The starting design is a 126-residue nanobody (VHH) that sits against a helical face of an Hpt domain-containing protein from an unclassified Psychrosphaera. All structures and effects on binding described here are computed, not measured.

Target sequence: MMGEETLLKELLALFIEQTRLEIEGLFELLEQKDFIQISHVCHALKGAASNIGANKLNAICFKLELASGSTDISNCLELMQELNDEYVAFKSAIEHELK

Starting binder sequence: QVQLVESGGGLVQAGDSLRLSCAASGRTLSLHVMAWFRQAPGKEREFVAAIYLRGGITYYADSVRGRFTISKDNAKNTVNLRMNSLKSEDTAIYYCAAPRVGTDPDLDKPEYFDYWGQGTQVTVSS

Modelled complex:
Amino acid sequence: MMGEETLLKELLALFIEQTRLEIEGLFELLEQKDFIQISHVCHALKGAASNIGANKLNAICFKLELASGSTDISNCLELMQELNDEYVAFKSAIEHELK
Amino acid sequence: QVQLVESGGGLVQAGDSLRLSCAASGRTLSLHVMAWFRQAPGKEREFVAAIYLRGGITYYADSVRGRFTISKDNAKNTVNLRMNSLKSEDTAIYYCAAPRVGTDPDLDKPEYFDYWGQGTQVTVSS
Repeated sequence: MMGEETLLKELLALFIEQTRLEIEGLFELLEQKDFIQISHVCHALKGAASNIGANKLNAICFKLELASGSTDISNCLELMQELNDEYVAFKSAIEHELK
Repeated sequence: QVQLVESGGGLVQAGDSLRLSCAASGRTLSLHVMAWFRQAPGKEREFVAAIYLRGGITYYADSVRGRFTISKDNAKNTVNLRMNSLKSEDTAIYYCAAPRVGTDPDLDKPEYFDYWGQGTQVTVSS
């Protein structure tokens, strides 16, 4: 019988892998200047981060969603870099806690 | 897709200086760490230096600390390795490398790096 700890580990692993793919996609969308799609991805990622309590990731996604709405390429890039840095920190912290 | 191209290698004498450059092209917006590795004949690739592109924080292998300087040129999308006081043991093929987004690389382990250049030869004669 699977315990709550095992289910949480699987949920976090799925979030980690999906989030990496979405961040990679955000950089591609910025290369294409597809701000509408950037906004949609940020909105979804903001919700996912909120659901698992990743507050720092959630806050950056919120700012990035706003920056995409004003089509601010430079600000979007800086926020995407910040998002990647925080994702790496989040992943490292989760891997430590699950050991 | 990211392409990395090294340049600036050559034959020099011990004590000389040399400057290597790594030009990144393609989808470079996602690059966050760039590193130099080297591989001497018959040896495994070893870490030389790395720079975190956003904050400019640098790391060096003990064997090159104080002699080599890694730096970035944001305008040209390049990372440079200035090599001073070269020794014969610095002879190697020098590679530029970068991890994909979301990777937390162990800087001295090549398997954490996804993008690699073809390399540039540095030969230091005594």

Residues are numbered sequentially along each chain, not by an antibody scheme. In the binder's CDR1 loop, R27 forms a salt bridge with target E28, and the backbones of T28 and L29 hydrogen-bond to target E31. The L29 side chain rests against target L30, E31 and L77, and binder S30 lies on target F27. From CDR2, R54 lies along target Q81 and pairs with target D85.

In CDR3, V101 meets target I23, E24 and F27, the G102 backbone hydrogen-bonds to target N84 and K91, and D104 leans on target V88. Binder R100 sits near another positive charge, target R20.

## R27E

What does reversing a CDR1 charge with R27E do? The mutant ranks far lower than the starting design. Binder R27 pairs with target E28, and with glutamate in its place the nanobody has no reliable pose. Repulsion from the acidic target residues E28 and E31 is a likely cause.

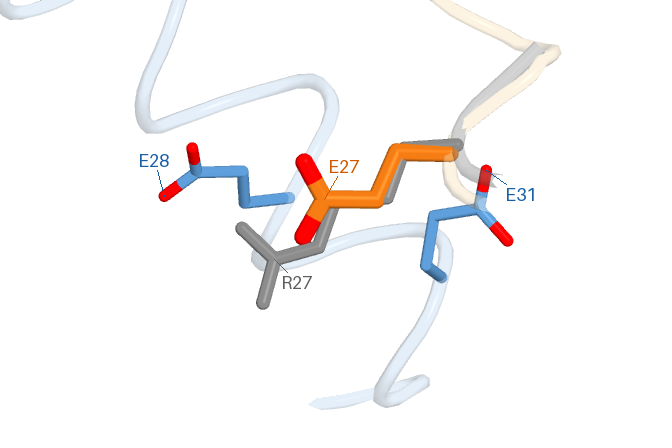
R27E beside target E28 and E31, with the old side chain in gray, the new one in orange and target residues in blue. The close-ups each come from a single predicted structure, whose polar contacts are dashed; the text follows the consensus of the predictions, so the two can differ.

## S30G and R54S

How do S30G in CDR1 and R54S in CDR2 fare together? They are predicted to weaken binding. Glycine removes the side chain lying on target F27, and serine cannot make arginine's salt bridge to target D85. The mutant's placement is uncertain, and either loss could be responsible.

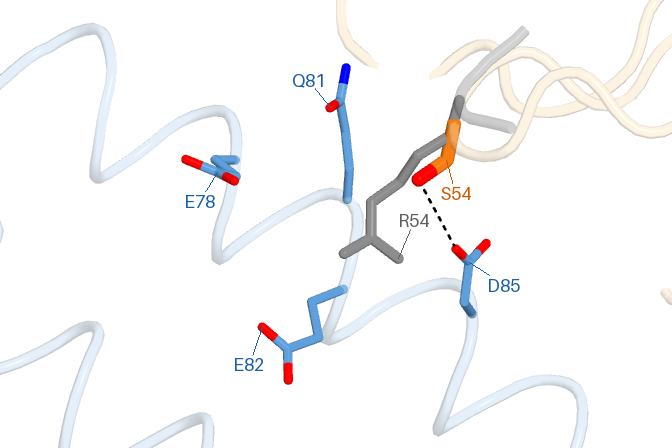
R54S with target E78, Q81, E82 and D85.

## G26H, R27H and T103V

What follows from G26H and R27H in CDR1, with T103V in CDR3? This mutant ranks lower than the start. Binder G26 and T103 only graze target E31 and V88, respectively, while R27 holds a salt bridge. No dependable pose emerges, but a shorter, mostly neutral histidine would probably pair poorly with target E28.

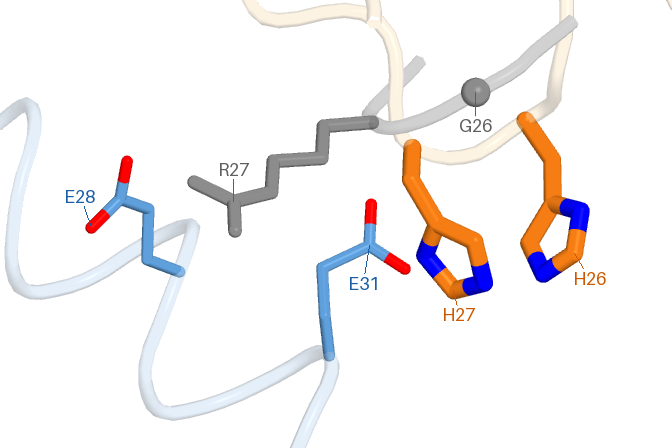
R27H and G26H, laid onto the earlier design's pose, near target E28 and E31.

## H32Y, V101P and D104V

Where do H32Y in CDR1 and V101P and D104V in CDR3 leave the design? It is expected to be a much weaker binder, and cannot be placed with confidence. Originally, binder H32 brushes target N84, V101 fits against target I23, E24 and F27, and D104 meets target V88. Proline may distort the loop, although its effect is not separated from the others.

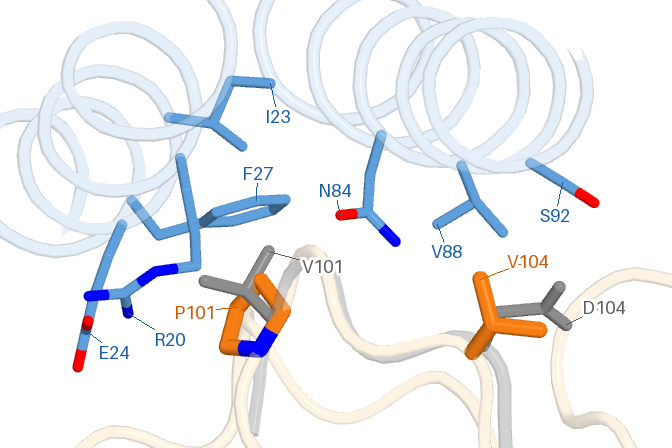
V101P and D104V with target residues including I23, E24, F27 and V88.

## R54F and G102N

What if R54F in CDR2 is paired with G102N in CDR3? The modelled interaction gets far weaker, with no clear binding geometry. Phenylalanine lacks the charge that pairs binder R54 with target D85. Asparagine adds a side chain where the G102 backbone approaches target N84 and K91, so crowding may also contribute.

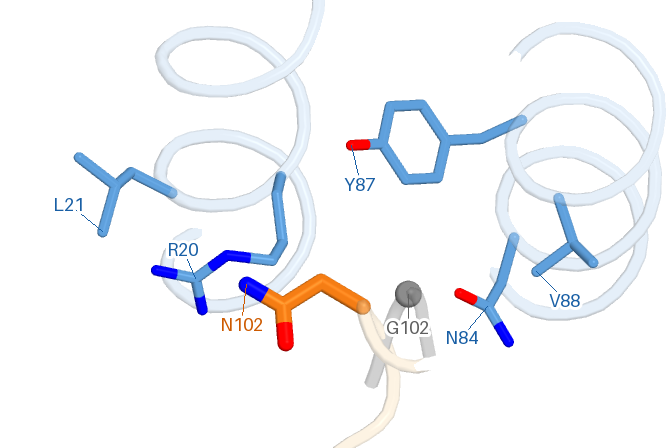
G102N, laid onto the earlier design's pose, among target R20, L21, N84, Y87 and V88.

## H32Q and G55K

How does the design respond to H32Q in CDR1 and G55K in CDR2? It ranks higher, and this mutant becomes the current lead. Where histidine skims target N84, glutamine lightly touches target F27, Q81 and N84. Position 55 has no lasting contact before or after, while binder R100 gains a salt bridge with target E24. Glutamine's flexibility or lysine's charge near an acidic surface could help, but neither mutation is tested alone.

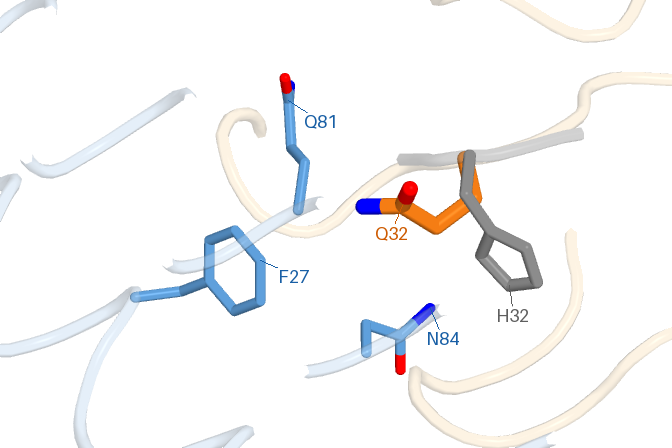
H32Q with target F27, Q81 and N84.

## L29F, R54S and R100F

What comes of changing all three loops with L29F, R54S and R100F? The combination is predicted to impair binding relative to the current lead. Binder F29 keeps leucine's contacts and adds target F27 and I73, and binder Q32 settles against target N84. However, S54 retains only target Q81, losing the lead's salt bridges to target E78 and D85, and F100 loses the one to target E24. The lost charge pairs may outweigh the added packing.

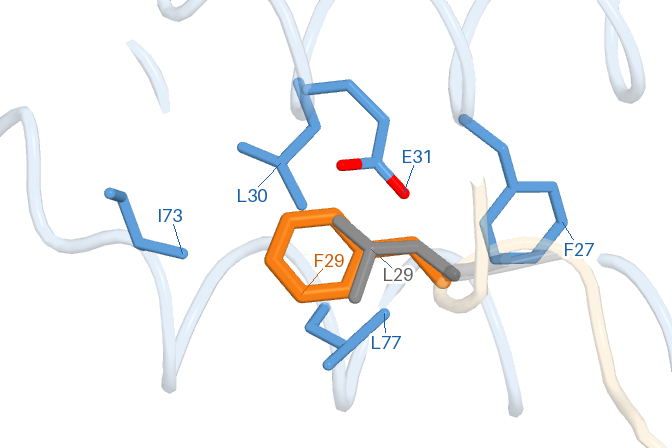
L29F among target F27, L30, E31, I73 and L77.

## L29K

What does L29K do on its own in CDR1? It ranks far below the current lead. Leucine nestles against target L30, E31 and L77, whereas the lysine mutant finds no convincing pose. Burying a charged group beside two leucines is probably costly, even with a glutamate nearby.

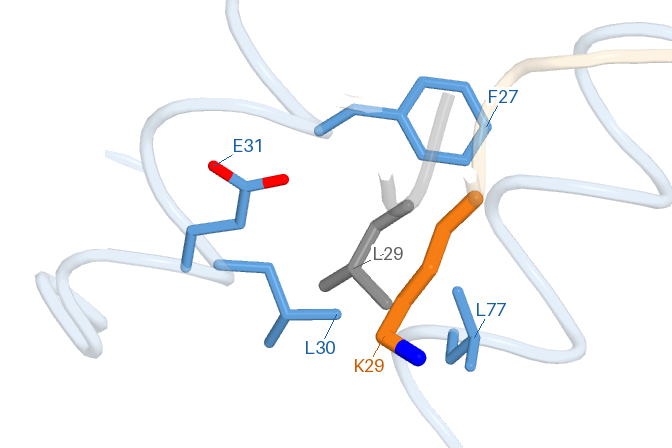
L29K with target F27, L30, E31 and L77.

## D104L

How does D104L in CDR3 compare? The mutant is expected to be a weaker binder. Leucine rests on target V88 as aspartate does, while binder V101 gains contact with target I23 and loses it with target N84. A nonpolar side chain would seem to suit valine, and these contacts do not explain the decline.

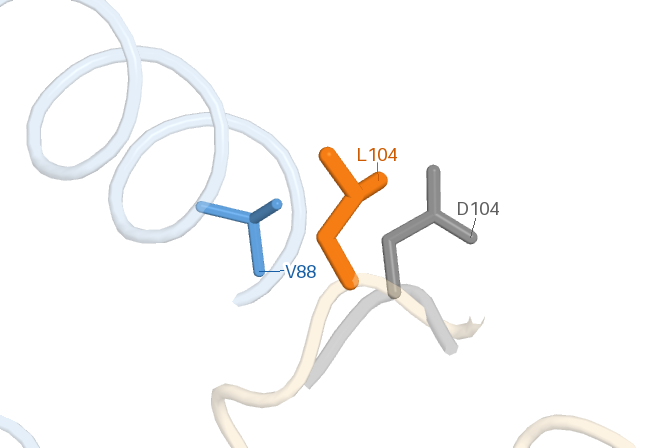
D104L beside target V88.

## K109P

What is the effect of K109P in CDR3? It is predicted to strengthen binding, and joins H32Q and G55K in the current lead. Neither lysine nor proline holds a contact with the target, but the loop's other contacts shift. Binder D108 gains a salt bridge with target K91, R100 gives up its bridge to target E24 and lies against target R20, and V101 trades target N84 for I23. Proline restricts the backbone, so it may favor a loop shape that fits better.

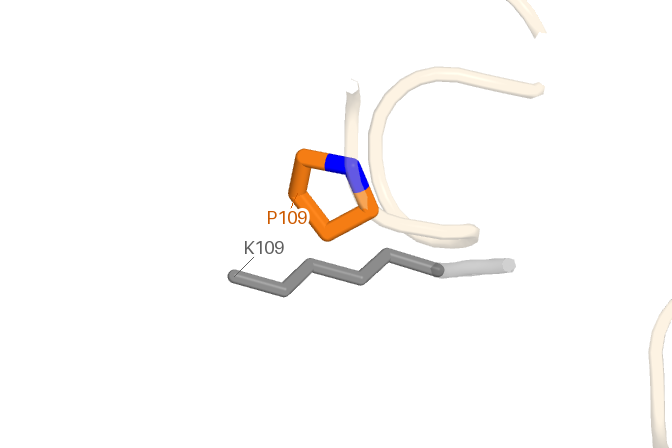
K109P, with the old binder laid onto the new pose and no target residue close enough to draw.

## L29W, L107Y and Y112H

What happens with L29W in CDR1 plus L107Y and Y112H in CDR3? The modelled interaction becomes much weaker, and the pose is unresolved. In the lead, binder L107 and Y112 only brush target S92 and K91, respectively, while L29 sits against target L30 and L77. Tryptophan may be too bulky there, though the CDR3 mutations could also matter.

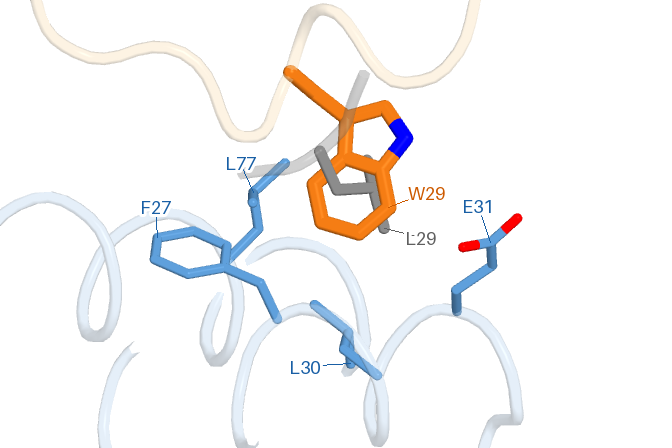
L29W with target F27, L30, E31 and L77.

## D108E

Does lengthening a CDR3 side chain with D108E matter? The mutant ranks lower than the current lead. Aspartate pairs with target K91 while lying near the like charge of target E95. Glutamate keeps no steady contact, and binder R27 also loses a contact with target E31. In this loop, the longer side chain may put its charge out of position.

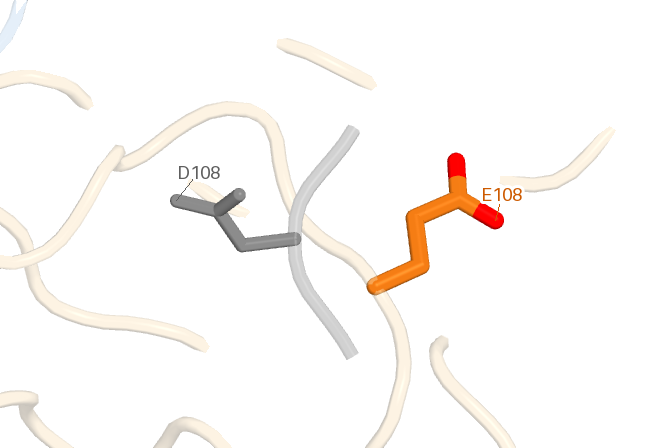
D108E, with the old binder laid onto the new pose and no target residue within drawing range.

## Q32E, G102N and T103D

How do Q32E in CDR1 and G102N and T103D in CDR3 act together? They are predicted to impair binding severely, leaving no trustworthy pose. In the lead, binder Q32 rests on target N84, G102 hydrogen-bonds to target N84 and K91, and T103 grazes target V88 and K91. Both mutants containing G102N fall sharply, which suggests little room there, but the added negative charges could also be at fault.

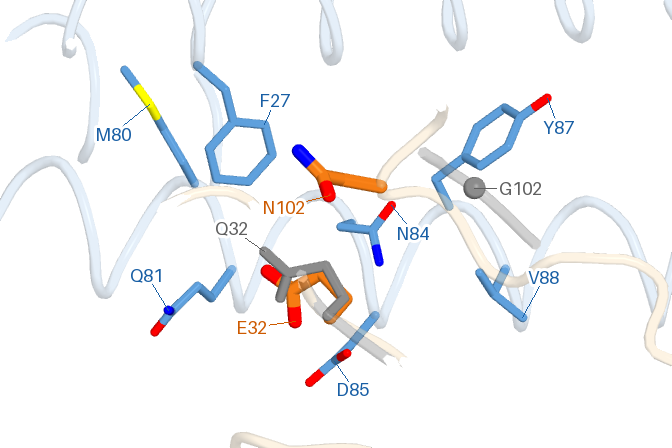
G102N and Q32E, laid onto the earlier design's pose, with target residues including F27, Q81, N84 and D85.

## L107V, D108E and Y112E

What if D108E comes with L107V and Y112E, all in CDR3? This mutant ranks higher, and all three mutations enter the current lead. The salt bridge from binder D108 to target K91 disappears, as do the faint contacts of L107 with target S92 and Y112 with target K91. None of the new residues steadily touches the target, so contacts leave the gain unexplained. Since D108E alone ranks lower, one or both companions apparently offset it or alter its effect.

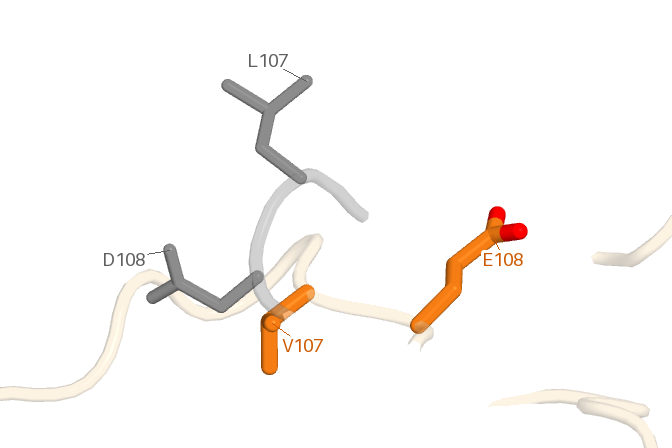
D108E and L107V, with the old binder laid onto the new pose and no target residue near enough to show.

## Y52F, R54Q and T103A

What results from Y52F and R54Q in CDR2, with T103A in CDR3? A far weaker binder is expected, and its position on the target is uncertain. In the lead, binder Y52 hydrogen-bonds to target D85, R54 bridges to target E78 and D85, and T103 skims target V88. Removing both the tyrosine hydroxyl and the arginine charge plausibly loosens the hold on this acidic patch.

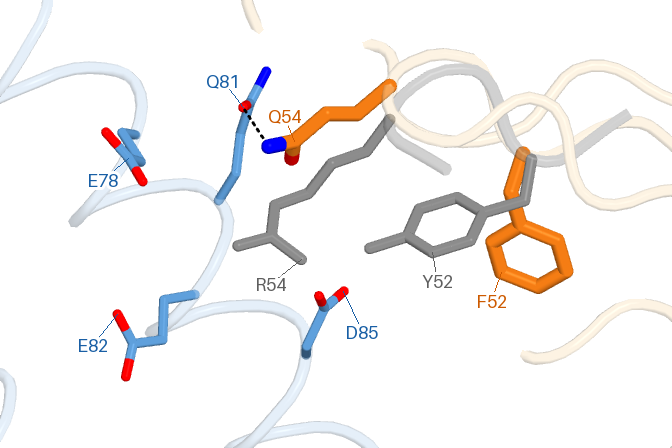
R54Q and Y52F with target E78, Q81, E82 and D85.

## Q32N

How does shortening a CDR1 side chain with Q32N play out? It is predicted to weaken binding greatly. Glutamine lightly touches target F27, Q81 and N84, whereas asparagine brushes target N84 and D85. Binder Y52 also loses its hydrogen bond and packing with target D85, so the shorter amide may act by disturbing a neighbor.

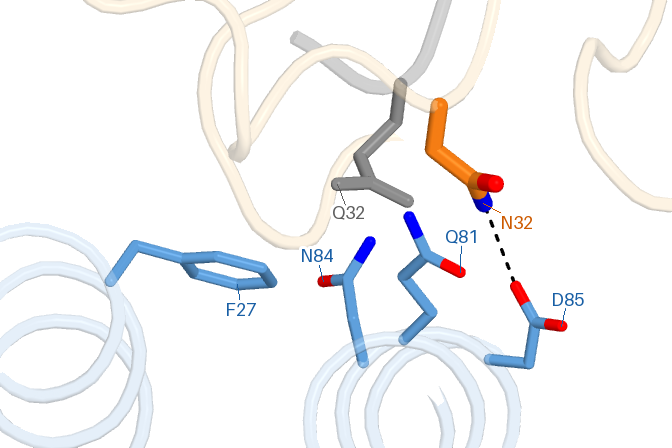
Q32N with target F27, Q81, N84 and D85.

## R100V

What does R100V in CDR3 bring? The mutant ranks far lower than the current lead. Valine removes the like charge near target R20 but makes no lasting contact itself. Elsewhere, binder Q32 gains packing with target N84, and binder R27 loses packing with target E28. These shifts do not clearly explain so large a drop, though arginine's charge may suit the generally acidic surface.

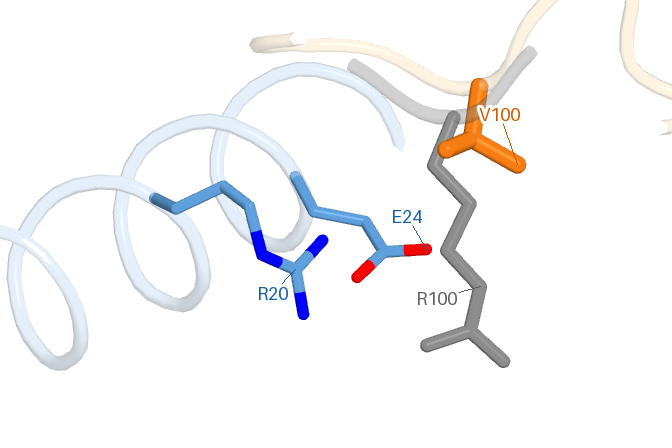
R100V with target R20 and E24.

## V101L and T103N

Where do V101L and T103N in CDR3 take the design? The modelled interaction gets much weaker. Leucine keeps valine's contacts with target I23, E24 and F27 and adds target N84, while asparagine grazes target K91 as well as V88. Yet binder Y52 loses its hydrogen bond and packing with target D85. Extra bulk in CDR3 may nudge CDR2 out of place.

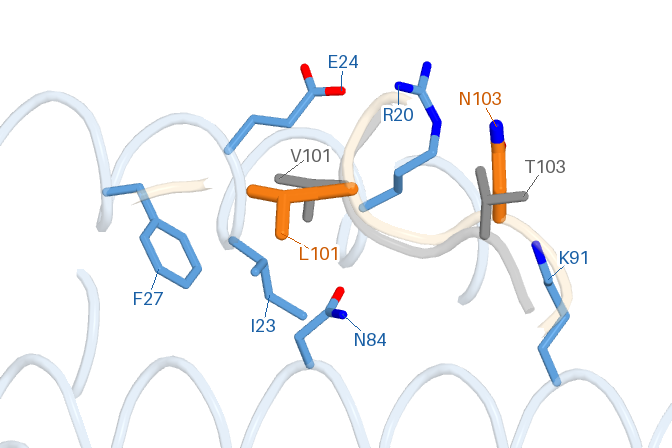
V101L and T103N with target R20, I23, E24, F27, N84 and K91.

## S30Y and D104E

How does the pair S30Y in CDR1 and D104E in CDR3 perform? It ranks far lower, with no well-defined pose. Binder S30 lies on target F27 and binder D104 on target V88. Both replacements are larger, tyrosine especially, so crowding is a reasonable guess.

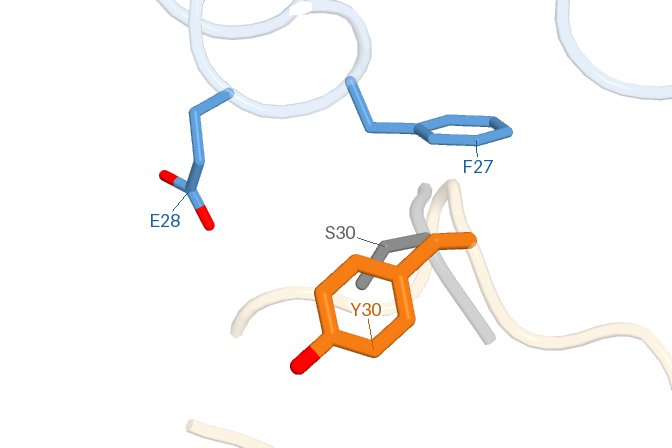
S30Y with target F27 and E28.

## The resulting design and what the target favors

The best design overall carries H32Q, G55K, L107V, D108E, K109P and Y112E. It ranks far higher than the start, and its interface is predicted with moderate confidence.

Final binder sequence: QVQLVESGGGLVQAGDSLRLSCAASGRTLSLQVMAWFRQAPGKEREFVAAIYLRKGITYYADSVRGRFTISKDNAKNTVNLRMNSLKSEDTAIYYCAAPRVGTDPDVEPPEEFDYWGQGTQVTVSS

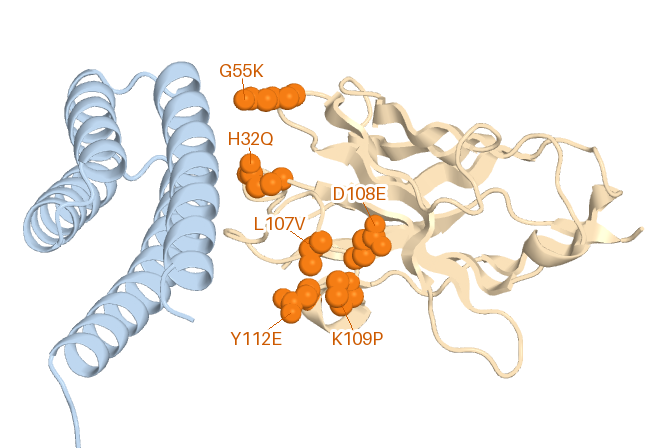
The whole final complex, with the target in pale blue, the binder in pale orange and side chains that differ from the start as orange spheres.

The predictions favor keeping the central contacts and varying their surroundings, since the gains come from positions with little or no direct contact in the final design, including a proline at binder position 109.

Along the target's acidic patches, they favor positive charges and hydrogen-bond donors: binder R27 for target E28, binder R54 for target E78 and D85, and binder Y52 for target D85. Arginine is also preferred at binder position 100, despite nearby target R20. The nonpolar patches suit moderately sized hydrophobic residues, with binder L29 against target L30 and L77 and binder V101 against target I23 and F27. Backbone hydrogen bonds complete the interface, from binder T28 and L29 to target E31 and from binder G102 to target N84 and K91.

On the binder, single mutations argue against an acid at 27, lysine at 29, shortening Q32, valine at 100 and leucine in place of D104. Combined mutations suggest, less firmly, keeping R54 charged and avoiding extra bulk at 30, 101 and 102. Added packing is not favored when it comes with the loss of the polar contacts around target D85.